Side-chain preferences of a minibinder against a class I glutamine amidotransferase

The starting design is a 65-residue minibinder that lays two helices against its target, a class I glutamine amidotransferase. All the structures and binding outcomes described here come from a model, and none has been measured.

Target sequence: MRINVLQHTPNEGPGAIQAWADERGHDFYVYHPYQFGNLPTAAETDLLIILGGPMSPNDDLPWIKQERGLIKALLALHKPIFGACYGAQQIVKTLGYQIGKAPHKEVGWAPVYRQSTAIPGIPEKLDALHWHEEMFEVPHEAQLLFSSDLVRNQGFLLGDNVIGLQFHFEPLADNVREMAVNDDQYPLDHNDLHQTPQEIIDHGVPAENKRAMFNLLDFITK

Starting binder sequence: MEMSREEREEVRRERVTAIYQLVWDALQAVVDAILRQGTEESVKAIKEFKKFRERVFKALKEAFP

Structure prediction before any mutation:
């Protein structure tokens, strides 16, 4: 399959998603809409991955709207889409639902709880990386997949092939280090998880998060 | 046969995308090497390297309008 990835910042890379594509023998192409203005076409895309970034879907920027045009085209073609953080919010906004301030800012490691059994091999509780202060509405046509103690809307499944997560399963150790080093003031400003950048790095990435990431991607590409 | 205007523009976009990705990967390899040191000096170096990286991205974008 051709996996096309939208990456918006150097410190939020594809992580375990690249590892999945390599292990499954998929072709993997990365596009940089913010830095370079490049996007794939819907026709050449078999799976779209939309990674996170420091921007909001509500920002008035042409490339953000162009991303939603691509998402809309892929939805119309019934092609699989996965979005992390900002990427999930872009899917929700494309569907006509709202993105707003979350009731709690979450930066660091905290549990997410499975809210649906539609996807096999997902544990009831996973320790996930959070890096957000905005939250999406869950679309009425979608299922809630994950919640945390502080924020209900942590993940959704639309149909059988579109997933959005407000949190991250894709980071590997190097990705976590880069996020924490480059964005080292964000955890220190009104963070309801009360974690420092060094505590976030020292926690380590739970091995089951990679397996969960693989199971989600396998499910939407079956 | 000659390539159409659309075919020529597609080839250009693919080549430019490949150049973007090559530069991106090279800069990321440097970041990864610095971060693996895990020292206070490496944290400081990453912050300075980030400024340089942004200048490179701006120059690259301007070279291929």
């Amino acid at each position: 399959m051709r996996i096309n990835v939208l990456q918006h910042t150097p410190n939020e890379g594809p992580g375990a998603i690249q590892a999945w594509a390599d292990e499954r023998g998929h072709d993997f192409y990365v596009y940089h809409p913010y830095q370079f203005g490049n996007l794939p076409t819907a026709a050449e895309t078999d799976l779209l991955i939309i990674l996170g970034g420091p921007m909001s879907p509500n920002d008035d920027l042409p490339w953000i709207k162009q991303e939603r045009g691509l998402i809309k085209a892929l939805l119309a073609l019934h092609k699989p889409i996965f979005g992390a953080c900002y990427g999930a919010q872009q899917i929700v906004k494309t569907l006509g639902y709202q993105i707003g301030k979350a009731p709690h800012k979450e930066v660091g490691w905290a549990p997410v709880y499975r809210q649906s059994t539609a996807i096999p091999g997902i544990p009831e509780k996973l320790d996930a990386l959070h890096w957000h202060e905005e939250m999406f509405e869950v679309p009425h046509e979608a299922q809630l997949l994950f919640s945390s103690d502080l924020v209900r809307n942590q993940g959704f499944l639309l149909g059988d092939n579109v997933i959005g997560l407000q949190f991250h399963f894709e980071p590997l150790a190097d990705n976590v280090r880069e996020m924490a080093v480059n964005d080292d003031q964000y955890p220190l400003d009104h963070n309801d998880l009360h974690q420092t950048p060094q505590e976030i790095i020292d926690h380590g990435v739970p091995a089951e998060n990679k397996r969960a990431m693989f199971n989600l991607l396998d499910f939407i590409t079956k | 046969m000659e390539m159409s205007r659309e075919e020529r523009e597609e080839v250009r976009r693919e080549r430019v995308t490949a150049i973007y990705q090559l530069v991106w990967d090279a800069l990321q390899a440097v970041v990864d090497a610095i971060l693996r040191q895990g020292t206070e000096e490496s944290v400081k170096a990453i912050k300075e390297f980030k400024k340089f990286r942004e200048r490179v991205f701006k120059a690259l974008k301007e070279a291929f309008p």

Helix 1 of the binder runs across two neighbouring regions of the target. In the first, its T17 and Q21 rest on target strand residues Y31 and V30, respectively, and its Y20 leans on target F36. Binder W24 sits among target Q7, T9, P10, H32, Q35 and F36. Farther along, binder Q28, V31, D32 and L35 face the second region, a helical stretch bearing target D174, R177, E178 and V181.

Helix 2 returns alongside. Its V43 and I46 meet target V181, its K47 and R53 form salt bridges with target D184 and E178, and its F57 and L60 lie against target F36. This design is the first baseline, and any design predicted to improve on the baseline takes its place.

T17N is predicted to stabilize the complex. The threonine in helix 1 simply rests against target Y31, whereas the asparagine makes a hydrogen bond to N38 in a target loop. An amide can both donate and accept hydrogen bonds, which probably suits this polar neighbour. The substitution is carried forward.

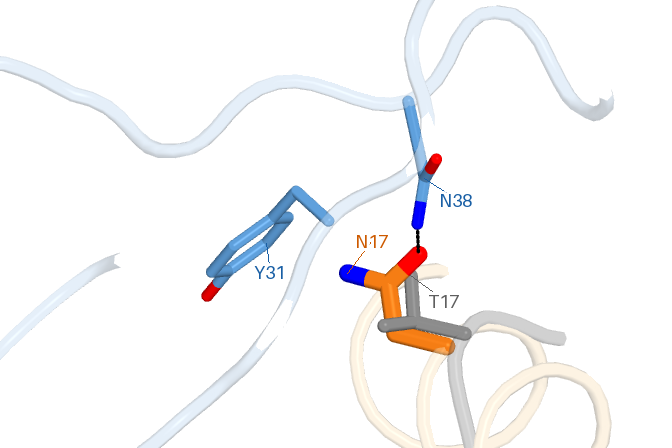
Binder T17N beside target Y31 and N38, with the old side chain in gray, the new one in orange and target residues in blue. Throughout, dashed lines are the polar contacts of just the one model drawn; the description keeps to bonds found in a majority of the models.

W24E comes out far behind in the prediction. The tryptophan spreads its ring between the target's T9 and P10 loop and the residues around F36. With glutamate, the model cannot place the binder reliably, so there are no new contacts to read. The likely cause is the exchange of a broad aromatic surface for a small charged group that is costly to bury. The baseline keeps W24.

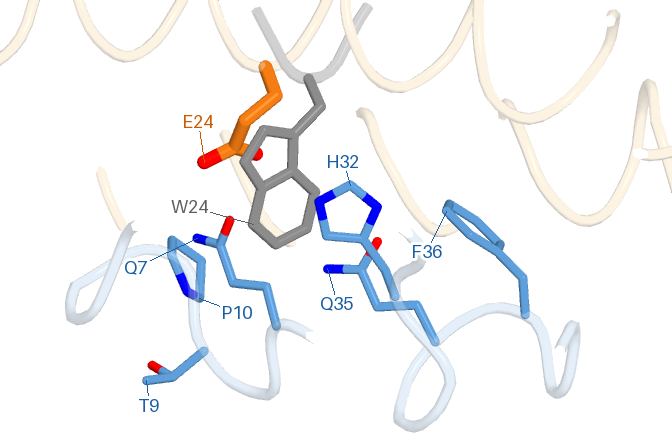
Binder W24E among target Q7, T9, P10, H32, Q35 and F36.

Y20L makes the design much less likely to bind, by the model. One helical turn from W24, the baseline's tyrosine lies against target F36 and N38, while the leucine design settles into no dependable binding arrangement. Leucine is hydrophobic but shorter and branched, which suggests that the reach or flat face of the ring matters here. Y20 stays.

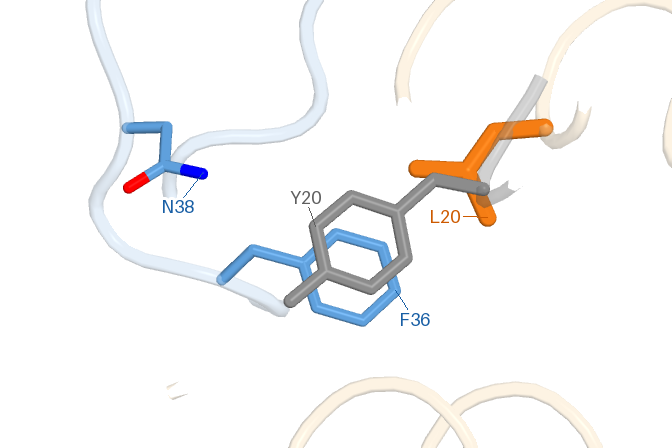
Binder Y20L with target F36 and N38.

R36Y leaves predicted affinity about where it was. The arginine, far along helix 1, forms a salt bridge with target D174, and the tyrosine hydrogen-bonds to the same residue. Elsewhere, binder V31 and R53 lose their contacts with target E178, but binder D32 also escapes the like charge of target D174. These changes may roughly cancel, and the baseline retains arginine.

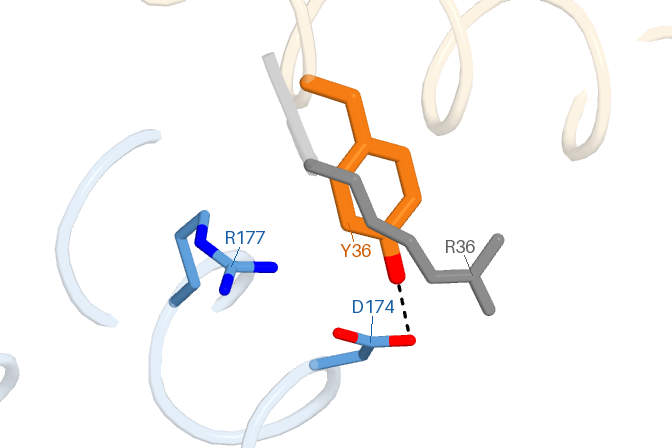
Binder R36Y near target D174 and R177.

Q21N is expected to enhance affinity. The glutamine touches target V30 and hydrogen-bonds to target H32. Asparagine, one methylene shorter, keeps the H32 bond and adds one to the backbone of V30, which binder N17 now bonds to as well. The shorter amide seems to fit the gap between helix 1 and the target strand better. The baseline becomes T17N+Q21N.

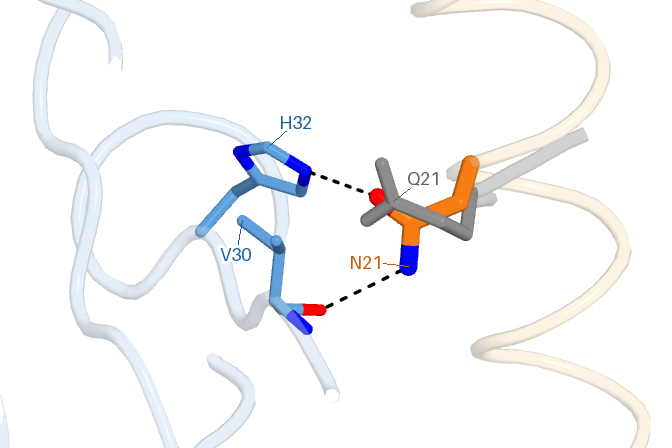
Binder Q21N beside target V30 and H32.

V31L gives a poorer predicted binder. Valine in helix 1 sits against target E178, whereas leucine, despite its size, only grazes target E178 and N182. Binder Q28 gains contact with target P10, including a backbone hydrogen bond, while binder D32 stops resting on target D174. Leucine's shape may be an awkward fit against the target helix, and the substitution is dropped.

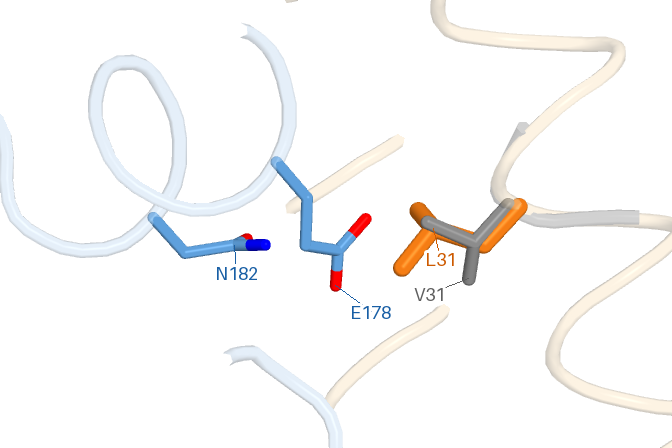
Binder V31L facing target E178 and N182.

N17I is predicted to destabilize the complex. Isoleucine still rests on target Y31, but its side chain cannot make the asparagine's hydrogen bonds to target N38 and the V30 backbone. Binder Y20 also loses touch with target N38, and binder K50 loses a hydrogen bond to target N182, although binder K47 regains its salt bridge with target D184. Nonpolar contact alone appears to serve this position less well, so N17 remains.

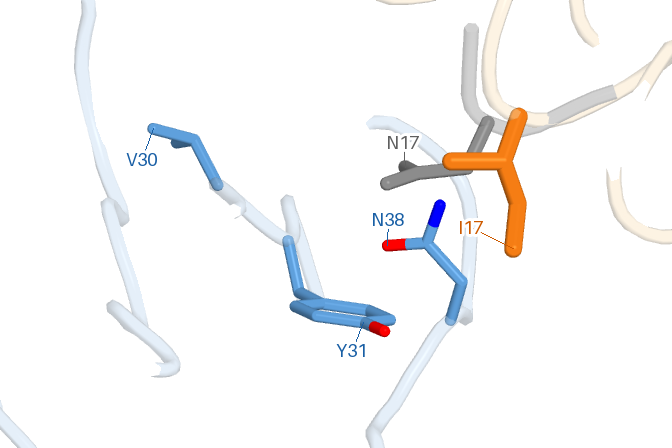
Binder N17I with target V30, Y31 and N38.

E54D+F57W comes out behind in the prediction. Both positions are in helix 2. The glutamate only brushes target Q35, and the shorter aspartate makes no lasting contact. Tryptophan meets target P10, Q35 and F36 just as phenylalanine does, but the salt bridge from binder R53 to target E178 disappears, as does the packing of binder D32 against target D174. The bigger ring may nudge the helix, though the effects of the two substitutions cannot be separated. Neither is kept.

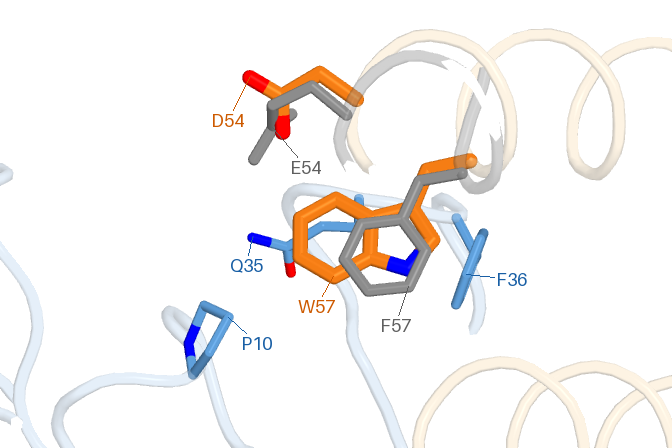
Binder E54D+F57W with target P10, Q35 and F36.

W24Q+K61Q is expected to reduce affinity. Glutamine at 24 touches target P10 and hydrogen-bonds to its backbone, but gives up the rest of the tryptophan's wide footprint. In helix 2, glutamine at 61 keeps the lysine's contact with target F36 and adds a bond to the backbone of target Q35. Nearby contacts rearrange, with binder N17 and Y20 leaving target N38 and binder F57 leaving target F36. Losing the ring is a plausible cause, in line with W24E, but K61Q may contribute. The baseline is unchanged.

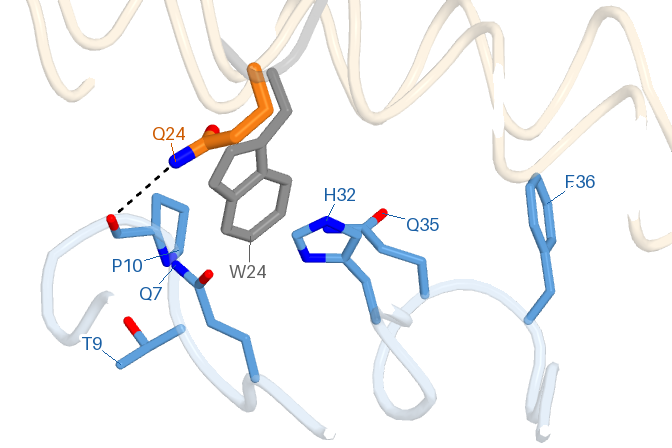
Binder W24Q among target Q7, T9, P10, H32, Q35 and F36.

With K61M, the design is less likely to bind, by the model. Lysine and methionine both lie against target F36. Binder F57 slips off target P10, while binder K47 pairs with target D184. These mixed changes do not clearly explain the result, and lysine is retained.

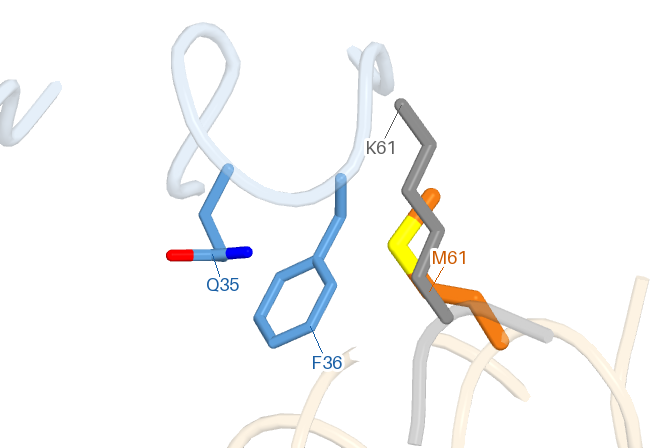
Binder K61M beside target Q35 and F36.

F57E is predicted to destabilize the complex severely. The phenylalanine covers target P10, Q35 and F36, whereas glutamate reaches only Q35, to which it hydrogen-bonds. At the other end of the interface, binder R36 loses its salt bridge with target D174. A polar bond is probably poor compensation for taking a ring away from the proline and phenylalanine surfaces and leaving a charge nearby. F57 stays.

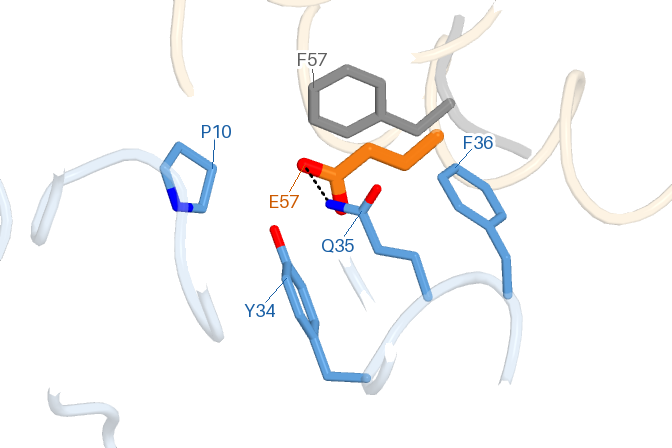
Binder F57E with target P10, Y34, Q35 and F36.

The N17Q design is a poorer predicted binder. Glutamine reproduces the asparagine's contacts with target V30, Y31 and N38, so the local bonds do not account for the difference. However, binder E14 moves away from target R2 and E44, losing a salt bridge to R2, and binder Y20 comes off target N38. One reading is that the longer amide makes the same bonds only by displacing its neighbours. The baseline keeps asparagine.

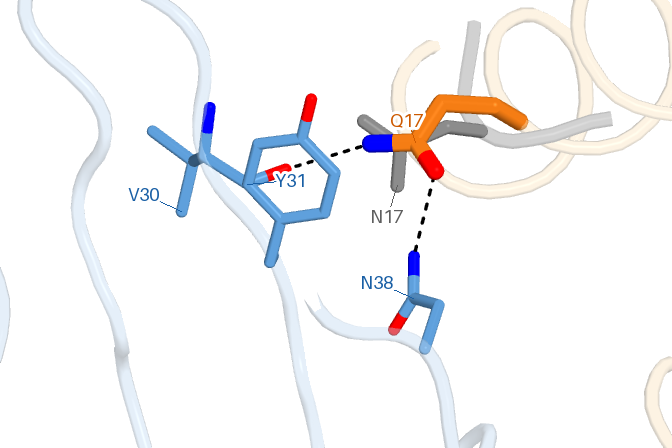
Binder N17Q beside target V30, Y31 and N38.

V31A+I46Y comes out ahead in the prediction. The baseline's isoleucine in helix 2 hardly reaches target V181, whereas tyrosine lies across target E178, V181 and N182 and hydrogen-bonds to E178. Alanine at 31 gives up most of the valine's contact with E178, and binder K47 recovers its salt bridge with target D184. A ring tipped with a hydroxyl should suit this partly nonpolar, partly acidic surface, and the alanine may make room for it. Neither substitution is tested alone, so the credit goes to the pair, and both join the baseline.

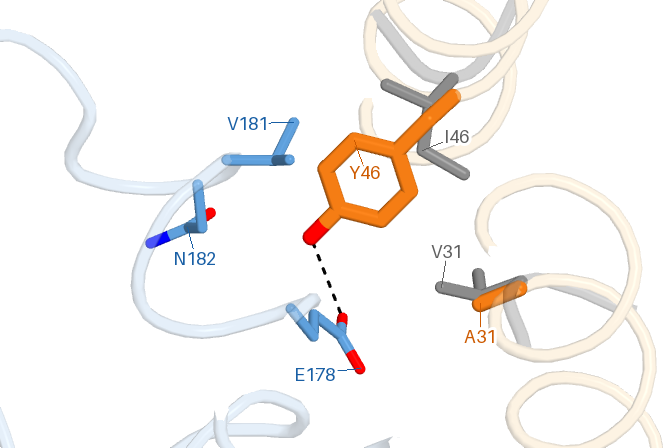
Binder V31A+I46Y facing target E178, V181 and N182.

F57D is expected to reduce affinity sharply. Aspartate keeps contact with target Q35 but abandons target P10 and F36. Helix 1 is affected too, as its E14 and N17 lose hydrogen bonds to target Y31 and N38, and its W24 loses touch with target Q7. As with glutamate, an acid appears ill suited to the surface that the ring covers. The substitution is not kept.

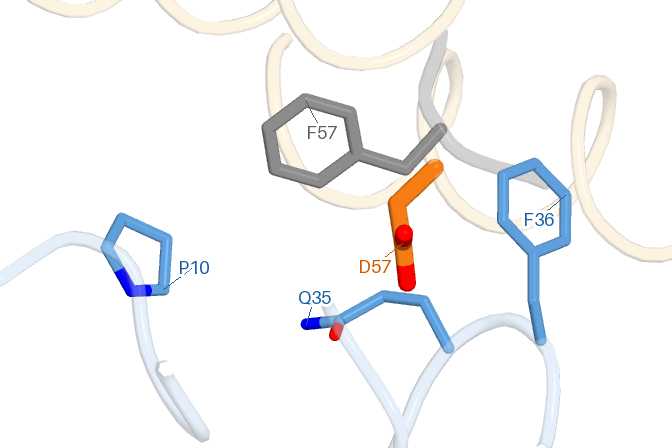
Binder F57D near target P10, Q35 and F36.

K50R comes out about level in the prediction. The lysine in helix 2 already hydrogen-bonds to target N182, and arginine does the same while also reaching that residue's backbone. The added bond brings no evident gain, perhaps because it only replaces one made with water. The baseline keeps lysine.

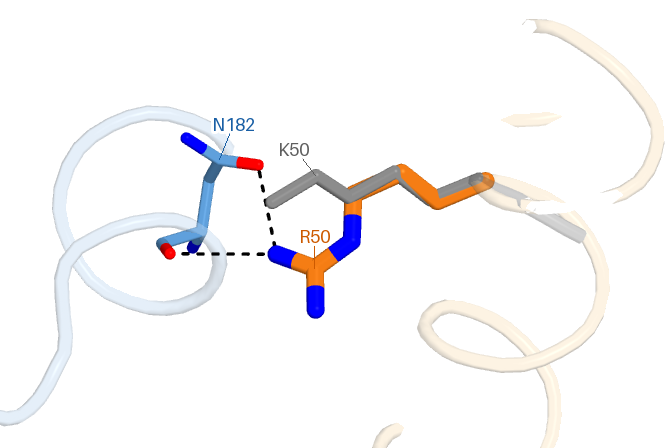
Binder K50R beside target N182.

The best design of the series is T17N+Q21N+V31A+I46Y. It is a far better predicted binder than the starting design, and its interface is modelled with confidence.

Final binder sequence: MEMSREEREEVRRERVNAIYNLVWDALQAVADAILRQGTEESVKAYKEFKKFRERVFKALKEAFP

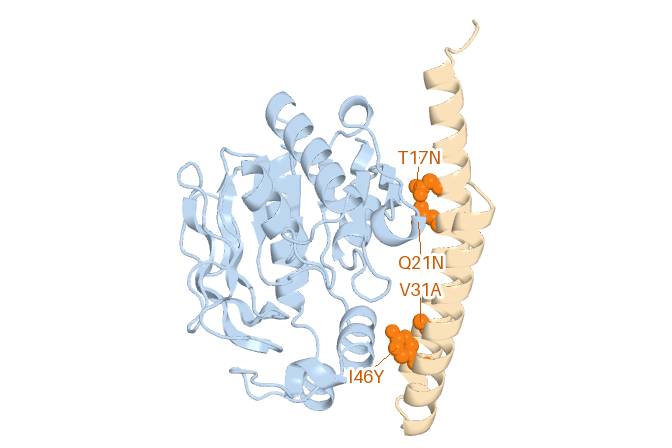
The whole final complex, with the target in pale blue, the binder in pale orange and the side chains of T17N+Q21N+V31A+I46Y as orange spheres.

For this target, the predictions favor an aromatic core of binder Y20, W24 and F57, gathered around target P10, Q35 and F36. The largest predicted losses come from an acid at 24 or 57 and from leucine at 20. Along the target strand, the model prefers asparagine at binder positions 17 and 21, where short amides bond to the target's V30 backbone and to its N38 and H32. Length seems to count along with polarity, since glutamine falls behind at both positions, as do threonine and isoleucine at 17.

Against the target's E178, V181 and N182, the predictions favor tyrosine at binder position 46 together with a small alanine at 31. Binder positions 36 and 50 tolerate the alternatives tried, each of which keeps a polar contact with the same target residue. The model argues against leucine at 31, methionine at 61 and the E54D+F57W and W24Q+K61Q pairs. It also gives little reason to chase a single extra bond, because the salt bridge from binder K47 to target D184 appears in better and poorer predicted binders alike. The favored binder keeps its aromatic core intact and flanks it with hydrogen-bonding side chains whose length matches the distance to the target.